# An antibody interface on an SCP2 domain-containing protein

A tyrosine set in a loop of asparagines and glutamates marks this site on an SCP2 domain-containing protein from Gammaproteobacteria. The binder was an antibody Fv. All structures and binding effects described here were inferred by computation, not observed.

Target sequence: MDLDELNAYLARLHGLATVEKINVPTEQASGSLKIKFNGDIGTRDNGEIEVEFLDVDSLSLAFSLVGPIKIVIANELVSSYLNENYLETNFNFYQLIDDVGVKWWIYAKNFRAKKLPAFYK

Starting antibody: VH: QVQLLESGGGLVQPGGSLRLSCAASGFTSENDYDSWVRQAPGKGLEWVSGIGVEGLRTYYADSVKGRFTISRDNSKNTLYLQMNSLRAEDTAVYYCARDSWDPETKTQENYWGQGTLVTVSS VL: QSVLTQPPSASGTPGQRVTISCSGSSSNFEKSFFSWYQQLPGTAPKLLIYKNNERPSGVPDRFSGSKSGTSASLAISGLQSEDEADYYCSARDRSTGVIVFGGGTKLTVL

Backbone model:
Amino acid sequence: MDLDELNAYLARLHGLATVEKINVPTEQASGSLKIKFNGDIGTRDNGEIEVEFLDVDSLSLAFSLVGPIKIVIANELVSSYLNENYLETNFNFYQLIDDVGVKWWIYAKNFRAKKLPAFYK
Amino acid sequence: QVQLLESGGGLVQPGGSLRLSCAASGFTSENDYDSWVRQAPGKGLEWVSGIGVEGLRTYYADSVKGRFTISRDNSKNTLYLQMNSLRAEDTAVYYCARDSWDPETKTQENYWGQGTLVTVSS
Amino acid sequence: QSVLTQPPSASGTPGQRVTISCSGSSSNFEKSFFSWYQQLPGTAPKLLIYKNNERPSGVPDRFSGSKSGTSASLAISGLQSEDEADYYCSARDRSTGVIVFGGGTKLTVL
């Protein structure tokens, strides 16, 4: 699922996003951040979607994140947050944006997304 | 005034261990890259290890990988280097260094401690 | 693997311009930022240049840096006797995150 497809799906999810897992990096293993995006309680329109950011270098997470959310790659802004002399090769500066502004950002290599199975009716 | 101050150097036998500390004071930035750089007597500079702003990523020179561990305690503003399985070729002055980043001006400032001597000898 | 090569020595006379070269051995340095450090006898190193050509606070503009491909150059204009020191280039191998120092250049002011 590319970013445009993911954002089209996320635009319909109005629920609270939850951090499912943070894997702290080790000398031999990269860090990761897994987020579940939920629909509103009264909505049957969409299932839930899980997004995992891979090879996470740095992040900043606000206390809460409520949909609809857009994820953008904002590499032109990275030096306003991180020392550009120490940036990684082939990494992206991701921003998660609601109607108010940037709520979360993640500096990571890439992401993967999957639709979660339907749960009980 | 900003300051970096190393401690923990000394004489140790081959195969022994030491823990170096680098106390940082006067810094207001939270966007710092910290490193250990060593210099053997009469030799050039050798980068040993580095640690990023959040401490999520650590980096090591091949010569020390598996033996040395860099860490940082942000609550104490102190950088550490745990050195295990020391060898004679680890004998050097060890400097801590900090690159501070100002995201508003997009400029870097660089700071060094005075160094602490590690001697690995029988 | 990745190496930065500097001439072991350089010299100049007061008031003249001297350049010190730094050659990278790997294409991984193509997108790296180069730094230059001065080390006076018995002291810790001091950063002169970062991001190929930027000067930190307090470094006079007679020190300048440049980069071409995987190579970098430090120029010192208006050479002064206090510039007699060892000079090191440094760069980050962006594929590994490892930082490399060159072997150093001893500058003598005649």
């Amino acid at each position: 699922m590319d970013l445009d497809e993911l954002n089209a799906y996320l635009a319909r999810l109005h629920g609270l996003a939850t951090v499912e897992k943070i894997n702290v990096p080790t000398e031999q293993a990269s860090g990761s951040l897994k987020i579940k995006f939920n629909g509103d309680i009264g909505t049957r329109d969409n299932g839930e979607i899980e997004v995992e950011f891979l090879d996470v270098d740095s992040l900043s997470l606000a206390f809460s994140l409520v949909g609809p959310i857009k994820i953008v790659i904002a590499n032109e802004l990275v030096s306003s947050y991180l020392n550009e002399n120490y940036l990684e090769t082939n990494f992206n500066f991701y921003q998660l944006i609601d109607d108010v502004g940037v709520k979360w950002w993640i500096y990571a290599k890439n992401f993967r997304a999957k639709k979660l199975p339907a749960f009980y009716k | 005034q900003v300051q970096l101050l190393e401690s923990g150097g000394g004489l140790v036998q081959p195969g022994g261990s030491l823990r170096l500390s680098c106390a940082a004071s006067g810094f207001t930035s939270e966007n710092d890259y910290d490193s250990w750089v060593r210099q053997a007597p009469g030799k050039g500079l050798e980068w040993v290890s580095g640690i990023g702003v959040e401490g999520l990523r650590t980096y090591y020179a091949d010569s020390v990988k598996g033996r040395f561990t860099i860490s940082r305690d942000n609550s104490k503003n102190t950088l550490y280097l745990q050195m295990n399985s020391l060898r004679a070729e680890d004998t050097a002055v060890y400097y801590c260094a900090r690159d501070s980043w100002d995201p508003e001006t997009k400029t870097q400032e660089n700071y060094w401690g005075q160094g602490t001597l590690v001697t690995v000898s029988s | 693997q990745s190496v930065l090569t500097q001439p072991p020595s350089a010299s100049g006379t007061p008031g003249q311009r001297v350049t010190i070269s730094c050659s990278g051995s790997s294409s991984n340095f193509e997108k790296s930022f180069f730094s230059w450090y001065q080390q006076l006898p018995g002291t810790a190193p001091k950063l002169l240049i970062y991001k190929n050509n930027e000067r930190p606070s307090g470094v006079p503009d007679r020190f300048s840096g440049s980069k071409s491909g995987t190579s970098a150059s430090l120029a010192i204009s208006g050479l002064q006797s206090e510039d007699e020191a060892d000079y090191y280039c440094s760069a980050r191998d962006r594929s590994t995150g490892v930082i490399v120092f060159g072997g150093g250049t001893k500058l003598t002011v005649l």

Numbering runs sequentially along each chain, with no antibody convention. Antibody residues are labelled heavy or light, and all others belong to the target. Each step altered the template, the best design up to that point.

## The loop around Y86

The first step, heavy D99Y, severely compromised predicted affinity. The aspartate, in CDR-H3, had rested against Y86 and hydrogen-bonded to it. With tyrosine the complex could not be reliably placed, so crowding by the large ring was only a plausible explanation.

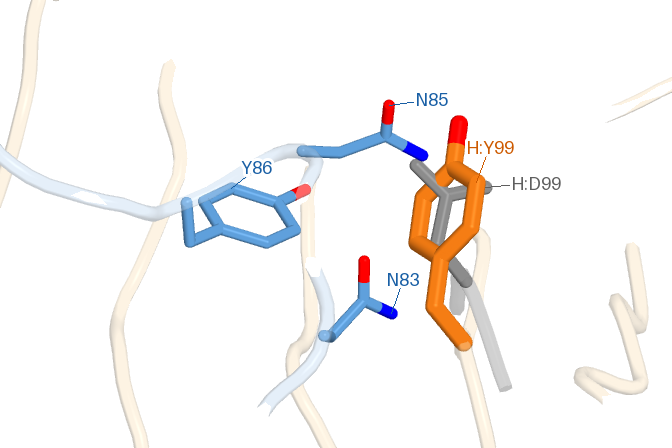
Heavy D99Y beside target N83, N85 and Y86, with the old side chain gray, the new one orange and target residues blue. Here and below, any dashes link polar atoms that lie close in one sampled model; the description keeps to bonds found in a majority of the models.

The heavy D99T/light R92W mutant looked like a long step backward in modelled binding. Besides the aspartate, it removed a CDR-L3 arginine that had bonded to the backbone of Y86 and L87 and formed a salt bridge with E88. No dependable binding geometry emerged, and the blame could not be divided.

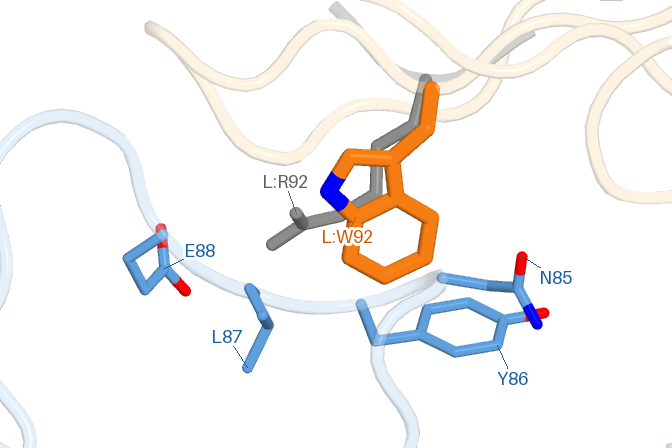
Light R92W near target N85, Y86, L87 and E88, with the variant laid onto the earlier pose.

For heavy D99F, the computed verdict was unfavorable, though less so than for tyrosine. The pose was again uncertain. Phenylalanine could not supply the aspartate's hydrogen bond to Y86, and the two aromatic results suggested that this position suited a small polar group.

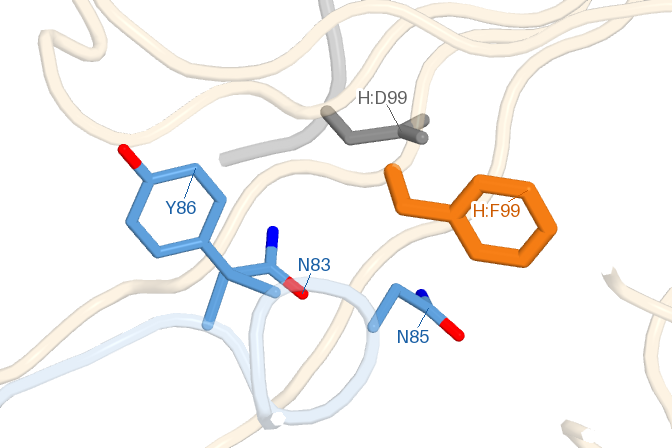
Heavy D99F beside target N83, N85 and Y86.

Heavy E54S/Q108E improved predicted affinity and became the template. In CDR-H2, serine settled against S58, whereas the glutamate had only grazed S58 and L59. In CDR-H3, heavy E108 kept the glutamine's bond to N83 but not that to N85. Heavy W101 and light R92 also lost backbone bonds, to L82 and Y86 respectively. Removing a negative charge near D57 may have outweighed these losses, but neither replacement was tested alone.

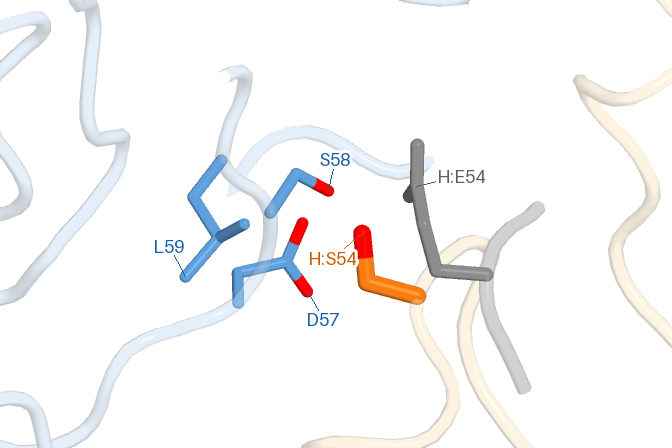
Heavy E54S beside target D57, S58 and L59.

Light R92N appeared to be a major setback for computed binding. The arginine had lain against Y86, bonded to the L87 backbone and paired with E88, while the asparagine variant yielded no trustworthy pose. Arginine's reach and positive charge, both absent from asparagine, probably mattered at this acidic loop.

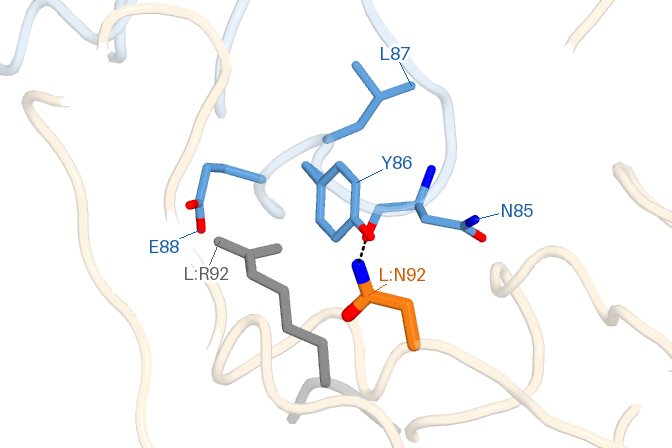
Light R92N near target N85, Y86, L87 and E88.

## CDR-H2 and the strand at D57

The modelled verdict on heavy L56G was unfavorable. Leucine had nestled against V56 and L59, with a backbone-to-backbone hydrogen bond to G31. Glycine merely brushed P25, T26 and E27, and heavy R57 traded packing with V56 for packing with E88. The leucine probably both covered a hydrophobic surface and held its own backbone in position.

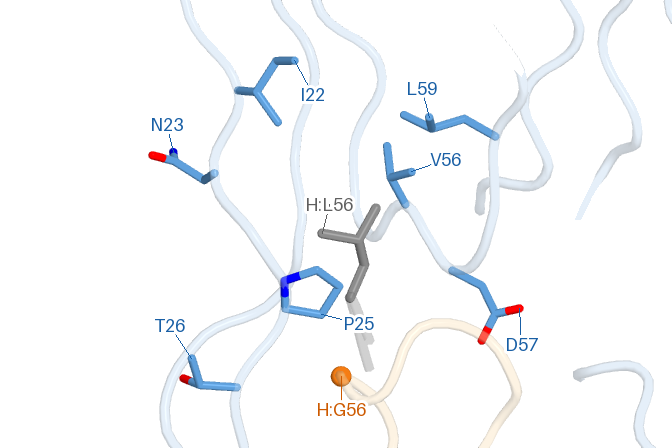
Heavy L56G amid target I22, N23, P25, T26, V56, D57 and L59.

With heavy G52R, predicted affinity rose, and the replacement was carried forward. Glycine had made no lasting contact, but arginine lay along D57, formed a salt bridge with it and hydrogen-bonded to S58. Heavy S54 gained a bond to the D57 backbone, and heavy L56 picked up I22 and G31 while leaving L59. A long cationic side chain seemed well matched to this acidic strand.

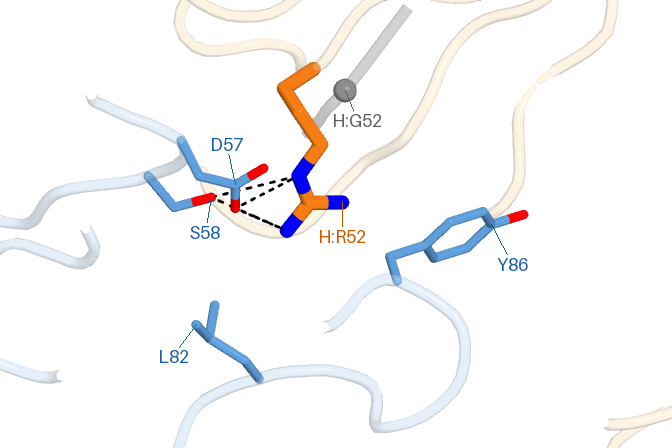
Heavy G52R with target D57, S58, L82 and Y86.

## The rim and the region around E88

The heavy E30F/N31A mutant in CDR-H1 looked like a step backward in the predictions. The glutamate had lightly touched S58, L59 and S60, and the asparagine had bonded to the Y81 backbone. Neither new side chain engaged the target. Heavy R52 lost its bond to S58, and new contacts from heavy D32 to N83 and Y86 and from heavy R52 to Y86 apparently did not compensate.

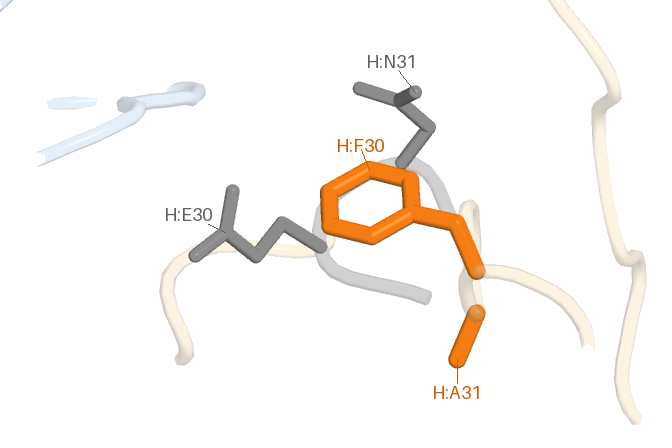
Heavy E30F/N31A, with the old binder laid onto the new pose and no target residue close enough to draw.

For light E30G/K31D/E54K, the computed judgment was unfavorable. None of these CDR-L1 and CDR-L2 positions held the target before or after, and heavy R52 actually gained packing and a backbone bond with Y86. The contacts did not explain the decline.

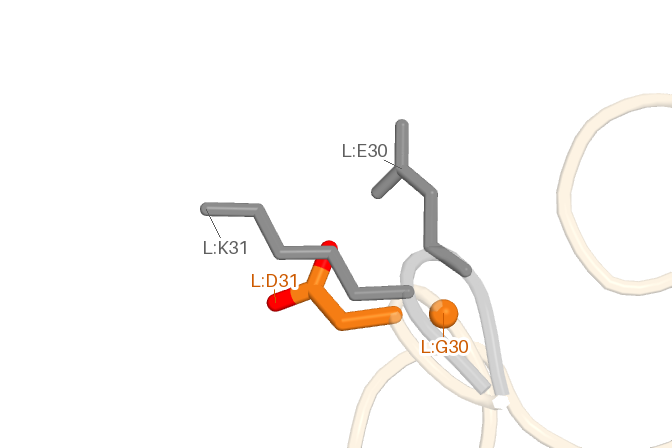
Light E30G/K31D, with no target residue close enough to draw.

Heavy T107K with light N53D/G97Q raised predicted affinity, and all three entered the template. Only light Q97, in CDR-L3, reached the target, lying against E88 and hydrogen-bonding to it where glycine had offered nothing. Heavy R57 gained packing with E88, and light R92 and R94 bonded to the backbone of Y86 and N85 respectively, although heavy P103 left Y81. A further donor for the E88 carboxylate was an attractive explanation, but it was not isolated.

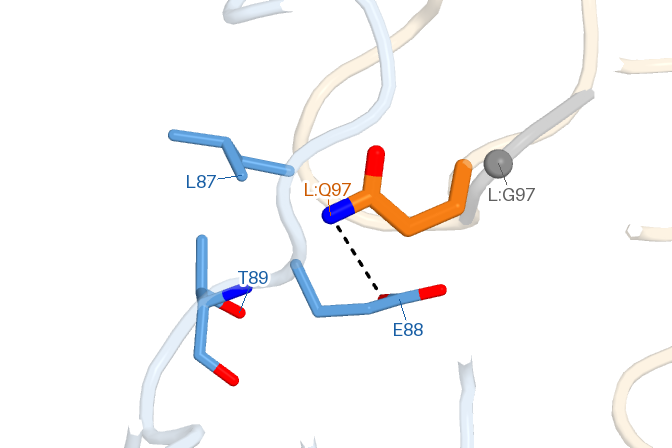
Light G97Q beside target L87, E88 and T89.

Heavy T58I, in CDR-H2, appeared to set modelled binding back. Isoleucine made fuller contact with P25 than threonine had, but heavy L56 lost its packing with G31, and heavy R57 drew away from E88 and F91. The local hydrophobic gain seemed to come at the expense of its neighbours.

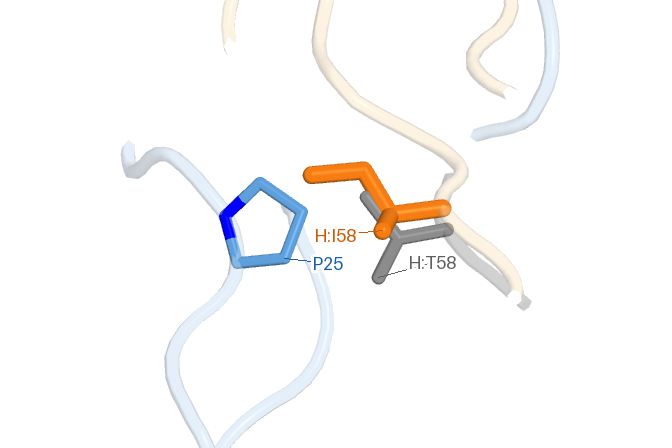
Heavy T58I beside target P25.

The predicted verdict on heavy K106R with light F33L/Q97N was strongly unfavorable. Heavy position 106 remained marginal near S80, and the CDR-L1 leucine touched E84 and N85 as phenylalanine had. The shorter light N97 kept the bond to E88 but not the packing, and heavy R57 shifted its packing from E88 to V56. Looser enclosure of E88 or loss of the ring may have contributed, although the contact changes seemed modest for so large a fall.

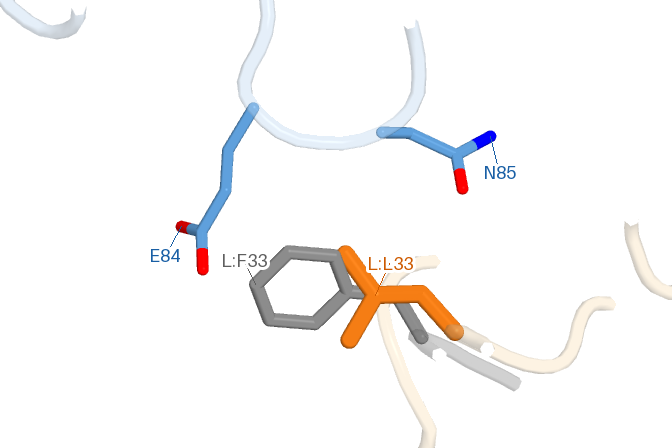
Light F33L beside target E84 and N85.

## The faces of the loop and the strand

Heavy D99N with light F33Y left predicted affinity essentially unaltered, and the template was retained. Asparagine still rested against Y86 but bonded to N83 instead. Tyrosine preserved the ring's contacts with E84 and N85 and added a hydrogen bond to E84. Charge at heavy position 99 thus seemed dispensable in this pairing, though opposing effects could have cancelled.

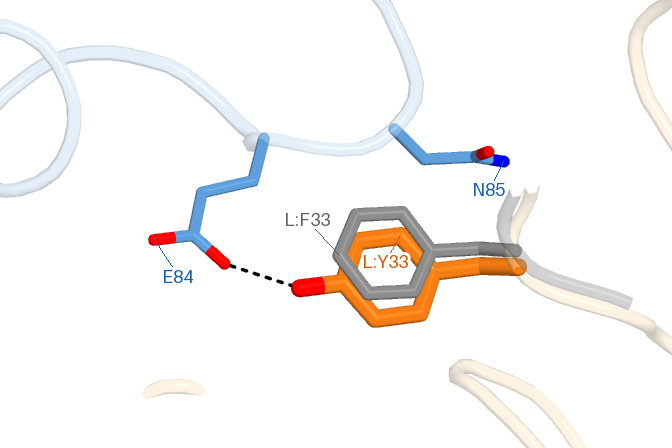
Light F33Y beside target E84 and N85.

The heavy V53A mutant looked like an improvement in computed binding and became the template. Neither valine nor alanine made sustained contact with the target, so the contacts gave no explanation. The smaller residue may have eased the conformation of CDR-H2 between heavy R52 and S54.

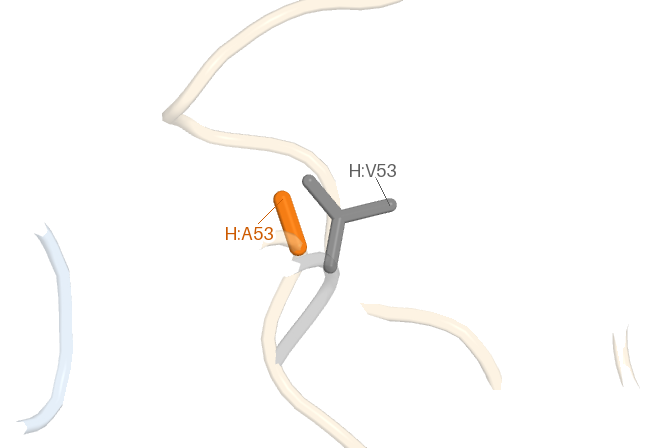
Heavy V53A, with no target residue close enough to draw.

For heavy R52N, the modelled verdict was unfavorable. Asparagine bonded to both the side chain and backbone of D57, but gave up the salt bridge, the packing and the bond to S58. Light Q97 gained a bond to T89, while heavy E30 lost S60 and W105 and heavy N31 lost the Y81 backbone. Since arginine outperformed both glycine and asparagine, length and charge probably counted for more than hydrogen bonding alone.

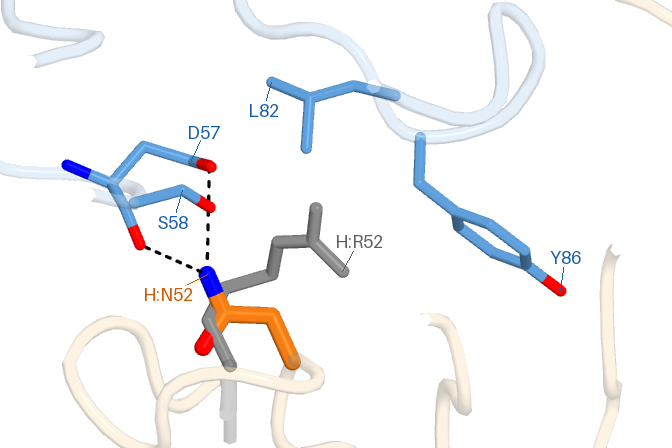
Heavy R52N with target D57, S58, L82 and Y86.

## What the site favored

The best design carried heavy G52R/V53A/E54S/T107K/Q108E and light N53D/G97Q. It was predicted to bind far better than the starting antibody, with a confidently modelled interface.

Final antibody: VH: QVQLLESGGGLVQPGGSLRLSCAASGFTSENDYDSWVRQAPGKGLEWVSGIRASGLRTYYADSVKGRFTISRDNSKNTLYLQMNSLRAEDTAVYYCARDSWDPETKKEENYWGQGTLVTVSS VL: QSVLTQPPSASGTPGQRVTISCSGSSSNFEKSFFSWYQQLPGTAPKLLIYKNDERPSGVPDRFSGSKSGTSASLAISGLQSEDEADYYCSARDRSTQVIVFGGGTKLTVL

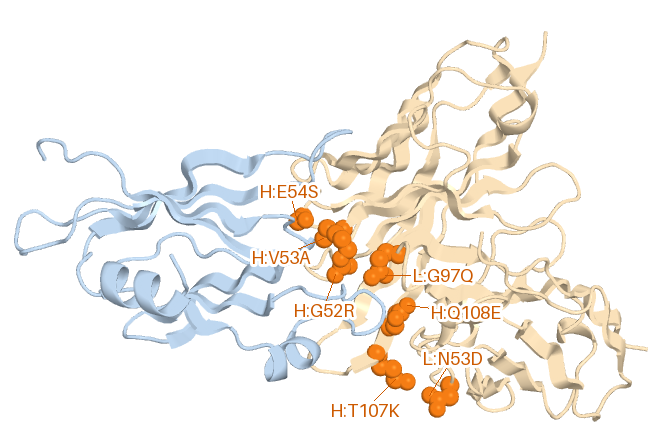
The final complex, with the target pale blue, the binder pale orange and side chains that differ from the start as orange spheres.

The predictions favored a long cationic side chain at each of two acidic points: heavy R52 at D57, and light R92 at E88, the latter supported by heavy R57, heavy Y59 and light Q97. Y86 was best met by a small polar residue at heavy position 99, aspartate or possibly asparagine, alongside the ring of heavy Y33. Heavy L56 supplied hydrophobic cover for I22, V24 and V56 and a backbone bond to G31.

Small residues were favored at heavy position 53 and, less certainly, 54. Evidence from combined replacements also supported an aromatic ring at light position 33, against E84 and N85, and polar side chains at heavy positions 30 and 31. The predictions argued against aromatic bulk at heavy position 99, shortening heavy R52 or light R92, stripping the side chain from heavy L56, and gaining contact with P25 at the cost of the neighbouring CDR-H2 contacts.